# Designing a minibinder against a PWI domain

The surface this binder covers is a mostly helical face of a PWI domain-containing protein from Polarella glacialis, where leucine, methionine and phenylalanine side chains lie among charged, mainly acidic residues. The binder has 64 residues and meets this face with three helices and their connecting loops.

Target sequence, possibly one domain of the full protein: MRNLIKQVPTDKKKAFEFEIDWQCVHDHNIIEKKLRPWVKKKVTEFLGNEEQGMIEFIMRKVTAQSKPEGILAELEGFLDDEAENFTLKMWRMLIFEVLRVKAR

Starting binder: QLRAPRYSPRVIRRVAVQAARGRHGEADPEFVRIVEQTLRRNPAILRRLARKFAANGLVDLDDQ

Folding the sequences together gives this model.
Amino acid sequence: MRNLIKQVPTDKKKAFEFEIDWQCVHDHNIIEKKLRPWVKKKVTEFLGNEEQGMIEFIMRKVTAQSKPEGILAELEGFLDDEAENFTLKMWRMLIFEVLRVKAR
Amino acid sequence: QLRAPRYSPRVIRRVAVQAARGRHGEADPEFVRIVEQTLRRNPAILRRLARKFAANGLVDLDDQ
Repeated sequence: MRNLIKQVPTDKKKAFEFEIDWQCVHDHNIIEKKLRPWVKKKVTEFLGNEEQGMIEFIMRKVTAQSKPEGILAELEGFLDDEAENFTLKMWRMLIFEVLRVKAR
Repeated sequence: QLRAPRYSPRVIRRVAVQAARGRHGEADPEFVRIVEQTLRRNPAILRRLARKFAANGLVDLDDQ
């Protein structure tokens, strides 16, 4: 058994600087299969409601391959103290899922 | 009823614009609409952000 989580940076700068294999993300539908359900869950937990517009906005930013620093900066005014943790965890999930697919 | 004051549509819009700007100097208009709708549906969140932004001098809660 491989412990892939150890390969995923926990430090924000290192995680945000990680070179994402976006071709892999696309080819394995990682955004829709893994990231969207997680984002939906986290946004709903934060807001108390399932705000589809907010979920779609975040998904469009990731699909467009926006830089994670830019996503964080955009969310900080609204998500406040939660923006950094949310963005970091989302990015670490993206990294993990790419590594998982490649290790299969 | 000792509920938090209801904010006017103009004040809600100001709060939404400020929240949508984040650390940018200019907010994405689509994101402003999303945030405004979210704040209208979630009054506790609206009150928290309105008070925070007003306390920091970022938004005027005066309805003029």

All structures and binding outcomes here are computational predictions, and none has been measured. Each mutant is built on the working design, the best one so far, and compared with it. Replacements are always in the binder.

## Helix 3 and the target's G77 to E82 stretch

What does I45R, in helix 3, do to the starting design?

Result: The mutant is predicted to bind more tightly. Binder I45 touches only target L47. Arginine keeps that contact, lies against target F78, hydrogen-bonds to the F78 backbone and forms a salt bridge with target E82. It probably suits the site because its long stem can cover nonpolar groups while its charged tip reaches polar partners. Nearby, binder L39 gains contact with F78, and binder N42 trades hydrogen bonds to target N49 and E51 for one to the L47 backbone. I45R enters the working design.

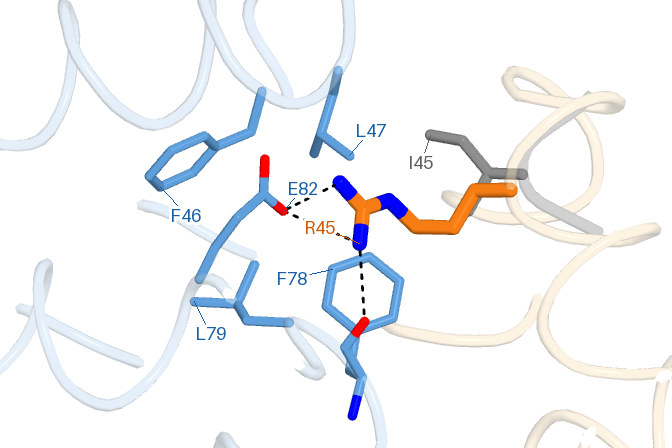
I45R with target F46, L47, F78, L79 and E82, showing the old side chain in gray, the new one in orange and the target's residues in blue. Here and below, any dashes link polar atoms that lie close in one sampled model; a bond that most other predictions lack is treated as absent in the text.

How does K52L+F53Y, further along helix 3, fare?

Result: It ranks lower and is set aside. Binder K52 forms a salt bridge with target D80, whereas leucine finds no lasting partner. Binder F53 only grazes target G77, and tyrosine adds a hydrogen bond to that residue's backbone. Losing the charge pair may cost more than the new bond returns, but neither replacement is tested alone.

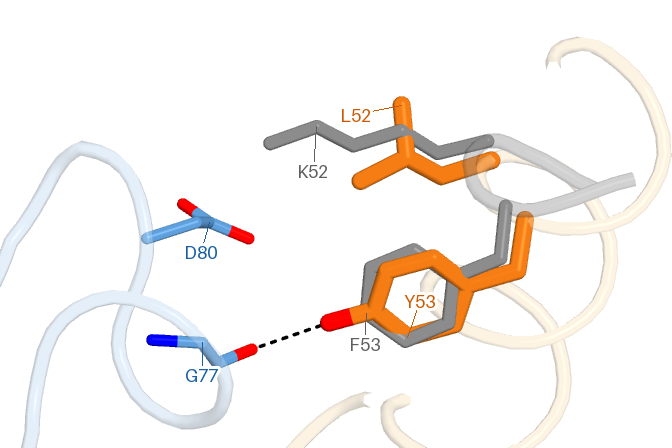
K52L+F53Y with target G77 and D80.

## The binder's loops and the start of helix 2

What happens with A20I+R23I, in helix 1 and the loop after it?

Result: This mutant is predicted to bind much more weakly and is dropped. Binder R23 rests against target A73 and E76, with a backbone-to-backbone hydrogen bond to A73 and a salt bridge to E76. Isoleucine keeps none of these and touches target G70 instead. At position 20, alanine's faint contact with target E74 disappears, and binder N42 also loses its bond to the L47 backbone. Removing the arginine is a plausible cause, though the two replacements cannot be separated.

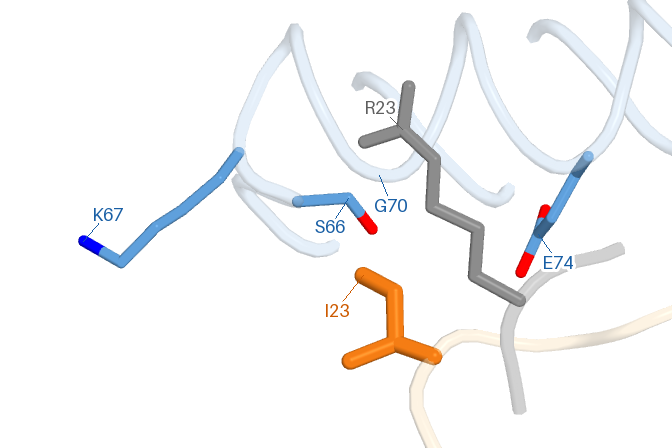
R23I with target S66, K67, G70 and E74, the old binder laid onto the new pose.

And N42I, in the loop between helices 2 and 3?

Result: It ranks far lower, so asparagine stays. Binder N42 hydrogen-bonds to the backbone of target L47, while isoleucine has no polar side-chain group and makes no stable contact. The position seems to need a backbone partner more than a nonpolar surface. Asparagine may also accommodate the turn better than a branched residue does.

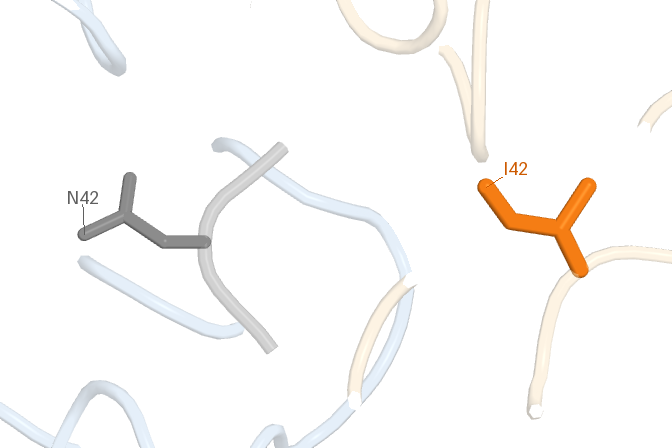
N42I, with no target residue close enough to be drawn.

What is the effect of F31N, early in helix 2?

Result: The mutant is predicted to bind far worse and is not kept. The ring of binder F31 lies against target M54 and F57. Asparagine retains F57 and hydrogen-bonds to target E74, but gives up M54. Binder A19 also loses its hold on target F78, and R23 its backbone bond to target A73. New polar links, from binder N42 to target E51 and from binder R48 to target D81 and E82, do not make up the difference. The ring probably helps seat the whole binder.

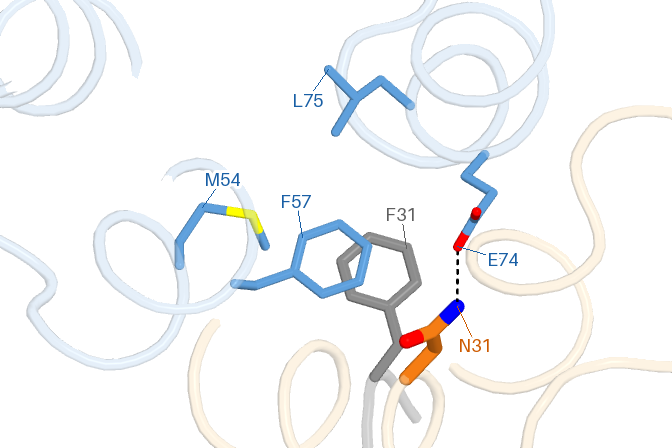
F31N with target M54, F57, E74 and L75.

## Around target F78 and D80

How does R48K, in helix 3, compare?

Result: It ranks about level with the working design, which keeps arginine. Binder R48 only brushes target D80 in this model, while lysine forms salt bridges with target D80 and D81. Both residues offer a flexible positive charge to an acidic area. The added bridges bring no clear gain, perhaps because water competes for such charges.

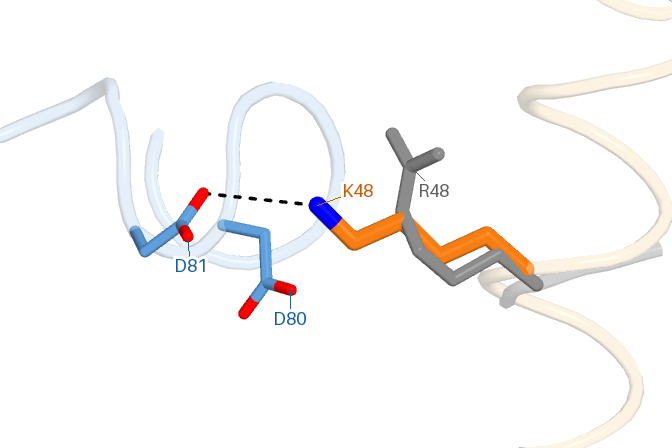
R48K with target D80 and D81.

What about its neighbor, with L49Y?

Result: This mutant underperforms badly in silico, and leucine stays. Binder L49 sits against target F78. Tyrosine keeps that contact, reaches target D80 and hydrogen-bonds to the F78 backbone, but binder R45 loses its own bond to that backbone. The larger side chain may displace the arginine from a useful position, so a new hydrogen bond need not be a net gain.

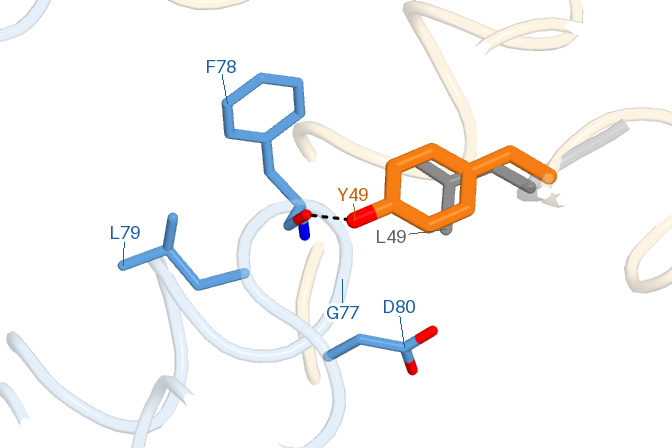
L49Y with target G77, F78, L79 and D80.

What follows from A19M, in helix 1?

Result: It is predicted to bind far more weakly and is discarded. Binder A19 nestles against target F78, close enough for their backbones to hydrogen-bond. With methionine, the binder cannot be placed reliably on the target, so no new contacts can be described. A longer side chain probably lacks room where the two chains approach so closely.

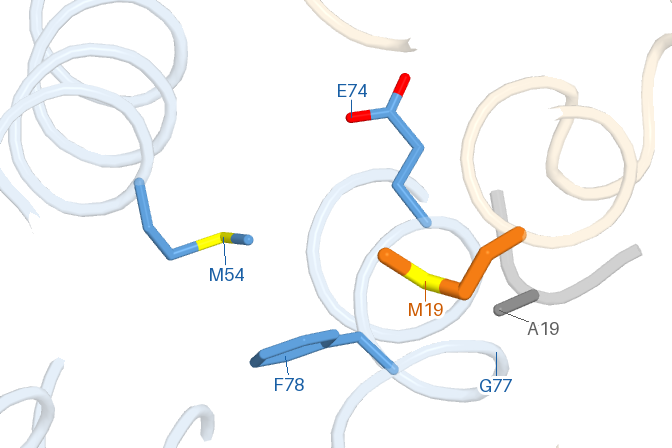
A19M with target M54, E74, G77 and F78.

## Helices 1 and 2 across the target's face

How does E30D, in helix 2, affect the design?

Result: Predicted binding is essentially unchanged, and glutamate is retained. Binder E30 forms a salt bridge with target R60. Aspartate has the same charge but is one carbon shorter and scarcely reaches it. This suggests that the close pairing contributes little.

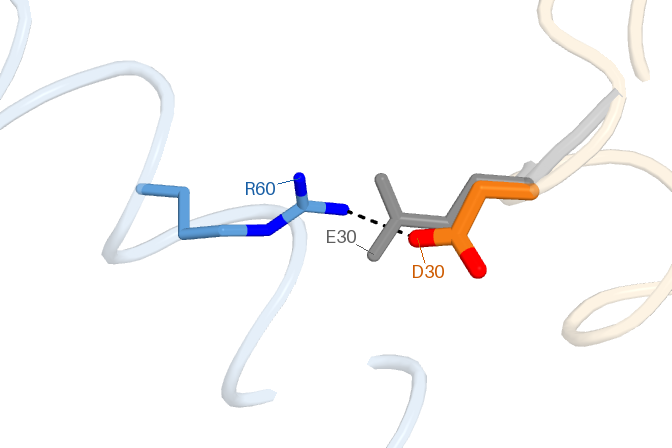
E30D with target R60.

What does A19L+I34Q, spanning helices 1 and 2, do?

Result: The mutant ranks far lower and is left behind. Its position on the target is too uncertain to assign contacts. Leucine adds bulk where binder A19 meets target F78, and glutamine puts a polar group where binder I34 covers target G53, M54 and F57. Crowding at position 19 would agree with A19M, but either replacement could contribute.

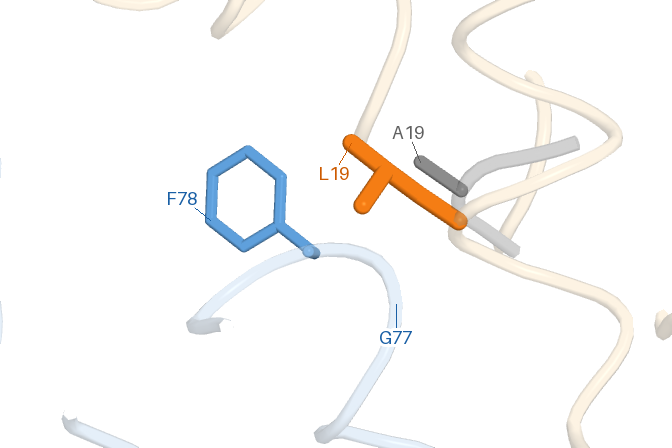
A19L with target G77 and F78, the mutant laid onto the earlier design's pose.

## The loop near target E74 and its helical neighbors

What comes of G25D, in the loop between helices 1 and 2?

Result: It is predicted to bind better and joins I45R in the working design. Neither glycine nor aspartate makes a sustained contact with the target, so direct contacts do not explain the gain. Elsewhere, binder F31 now also touches target E74. Replacing a flexible glycine may steady the loop and adjust how helix 2 sits.

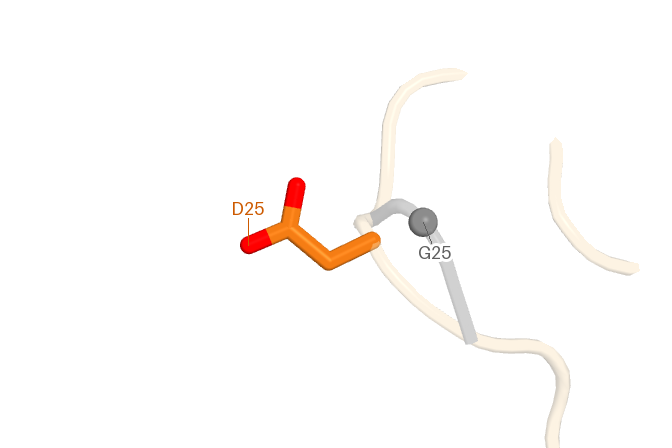
G25D, with no target residue close enough to be drawn.

And D28A, in the same loop?

Result: This mutant is predicted to bind much worse, so aspartate remains. Binder D28 lies near target E74, a pairing of like charges that looks unfavorable. Alanine removes it and makes no contact of its own. However, binder F31 loses target E74, binder F53 loses target G77, and R45 loses a hydrogen bond it makes to the backbone of target F46. These scattered losses suggest that D28 supports the binder's shape, perhaps by stabilizing the start of helix 2.

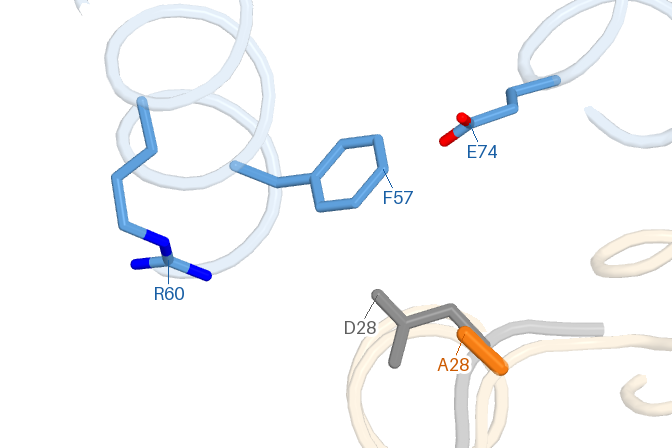
D28A with target F57, R60 and E74.

How does R23Y+E30D, in this loop and helix 2, perform?

Result: It underperforms by a wide margin in silico and is not carried forward. Tyrosine at 23 still touches target E76, but arginine's salt bridge and its contacts with target A73 are gone. D30 again hardly reaches target R60. Binder H24 also parts from A73, and binder F53 from target G77. Since E30D alone makes little difference in the earlier working design, R23Y is the likelier cause.

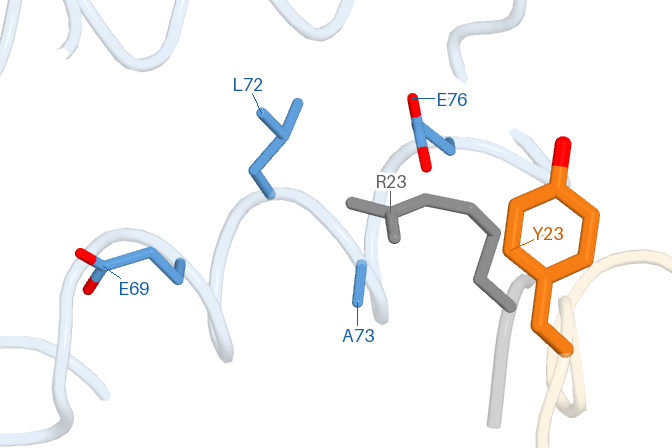
R23Y with target E69, L72, A73 and E76.

What about H24Q+T38I, again in the loop and helix 2?

Result: The mutant ranks higher, and both replacements enter the working design. Binder H24 touches target A73 and E74 and hydrogen-bonds to the G70 backbone, whereas glutamine keeps only E74. Binder T38 meets target L47, E51 and F78, and isoleucine keeps these while adding M54. Exchanging a hydroxyl for more hydrocarbon plausibly suits this largely nonpolar spot, but neither replacement can be credited alone.

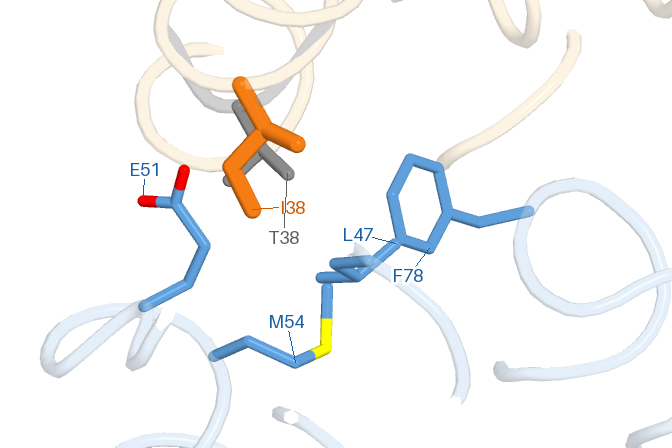
T38I with target L47, E51, M54 and F78.

What happens at loop position 28 with D28Y?

Result: It is predicted to bind more weakly and is passed over. Tyrosine removes the like-charge pairing with target E74 and leans on target F57, yet binder F53 again loses target G77. With both a small and a large substitute ranking lower, a structural role for aspartate seems likely, although its target contacts do not show one.

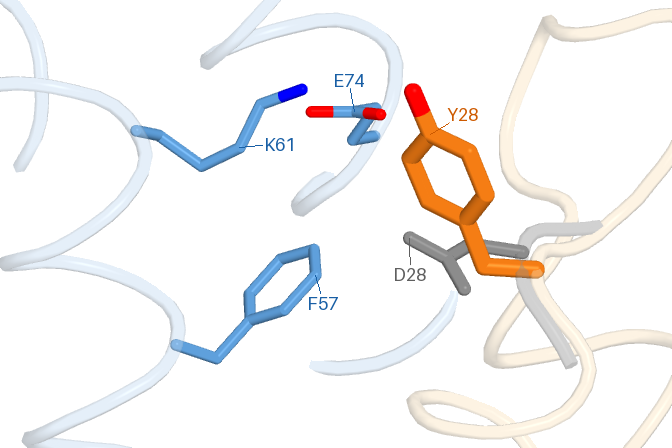
D28Y with target F57, K61 and E74.

## Helix 2 beside target E51 and F78

What is the effect of R41N, late in helix 2?

Result: The mutant ranks lower, and arginine is kept. Binder R41 forms a salt bridge with target E51, while the shorter, neutral asparagine does not engage the target. Charge and reach both appear useful here.

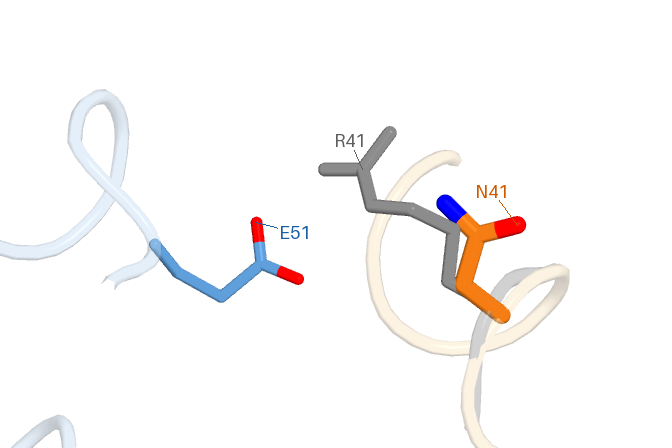
R41N with target E51.

How does L39V, in the same helix, fare?

Result: It is predicted to bind worse, so leucine stays. Binder L39 presses against target F78, which the shorter valine only skims. Binder K52 gains a hydrogen bond to the target's G77 backbone, but binder N42 loses its bond to target L47, R45 its bridge to target E82, and L49 a contact with target D80. Leucine's length probably helps keep this region snug.

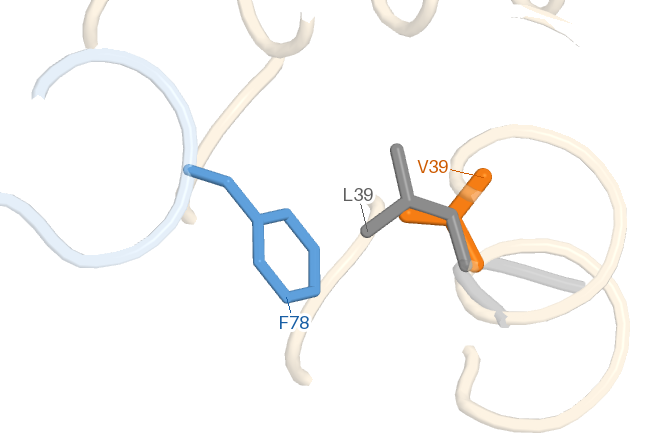
L39V with target F78.

## What this target wants

The best design carries H24Q+G25D+T38I+I45R. It is predicted to bind far more tightly than the starting design, with a confidently modelled interface.

Final binder: QLRAPRYSPRVIRRVAVQAARGRQDEADPEFVRIVEQILRRNPARLRRLARKFAANGLVDLDDQ

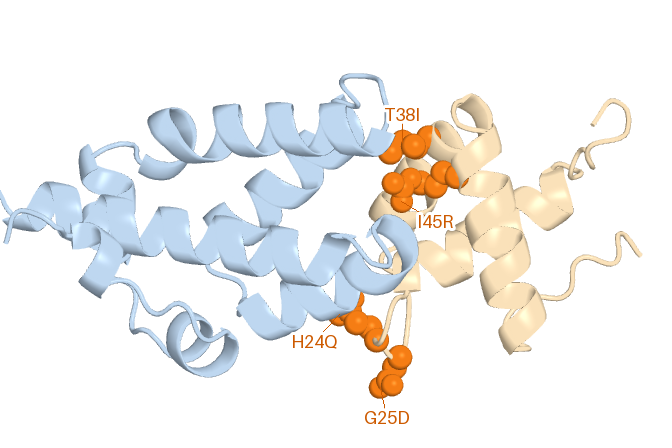
The whole final complex, with the target in pale blue, the binder in pale orange and the side chains that differ from the start as orange spheres.

The predictions favor close nonpolar coverage of target F78, L47, M54 and F57. Binder A19, V35, I38, L39 and L49 surround F78, while F31 and I34 cover M54 and F57. Fit matters at each site: a small residue is favored at 19, an aromatic ring at 31, and leucine at 39 and 49.

Around that core, they favor long, positive side chains facing the target's acids: binder R23 with target E76, R41 with E51, R45 with E82 and, less certainly, K52 with D80. Hydrogen bonds to the target's backbone from binder A19, R23, N42 and R45 complete the interface. Aspartate is favored at loop positions 25 and 28, probably for the binder's own shape. Lysine is tolerated at 48 and aspartate at 30.

The models argue against enlarging binder positions 19 or 49, shortening 39, making 31 small and polar, or exchanging the well-placed arginines and N42 for residues that cannot make their bonds. They also caution against replacing D28 merely because it sits near a like charge.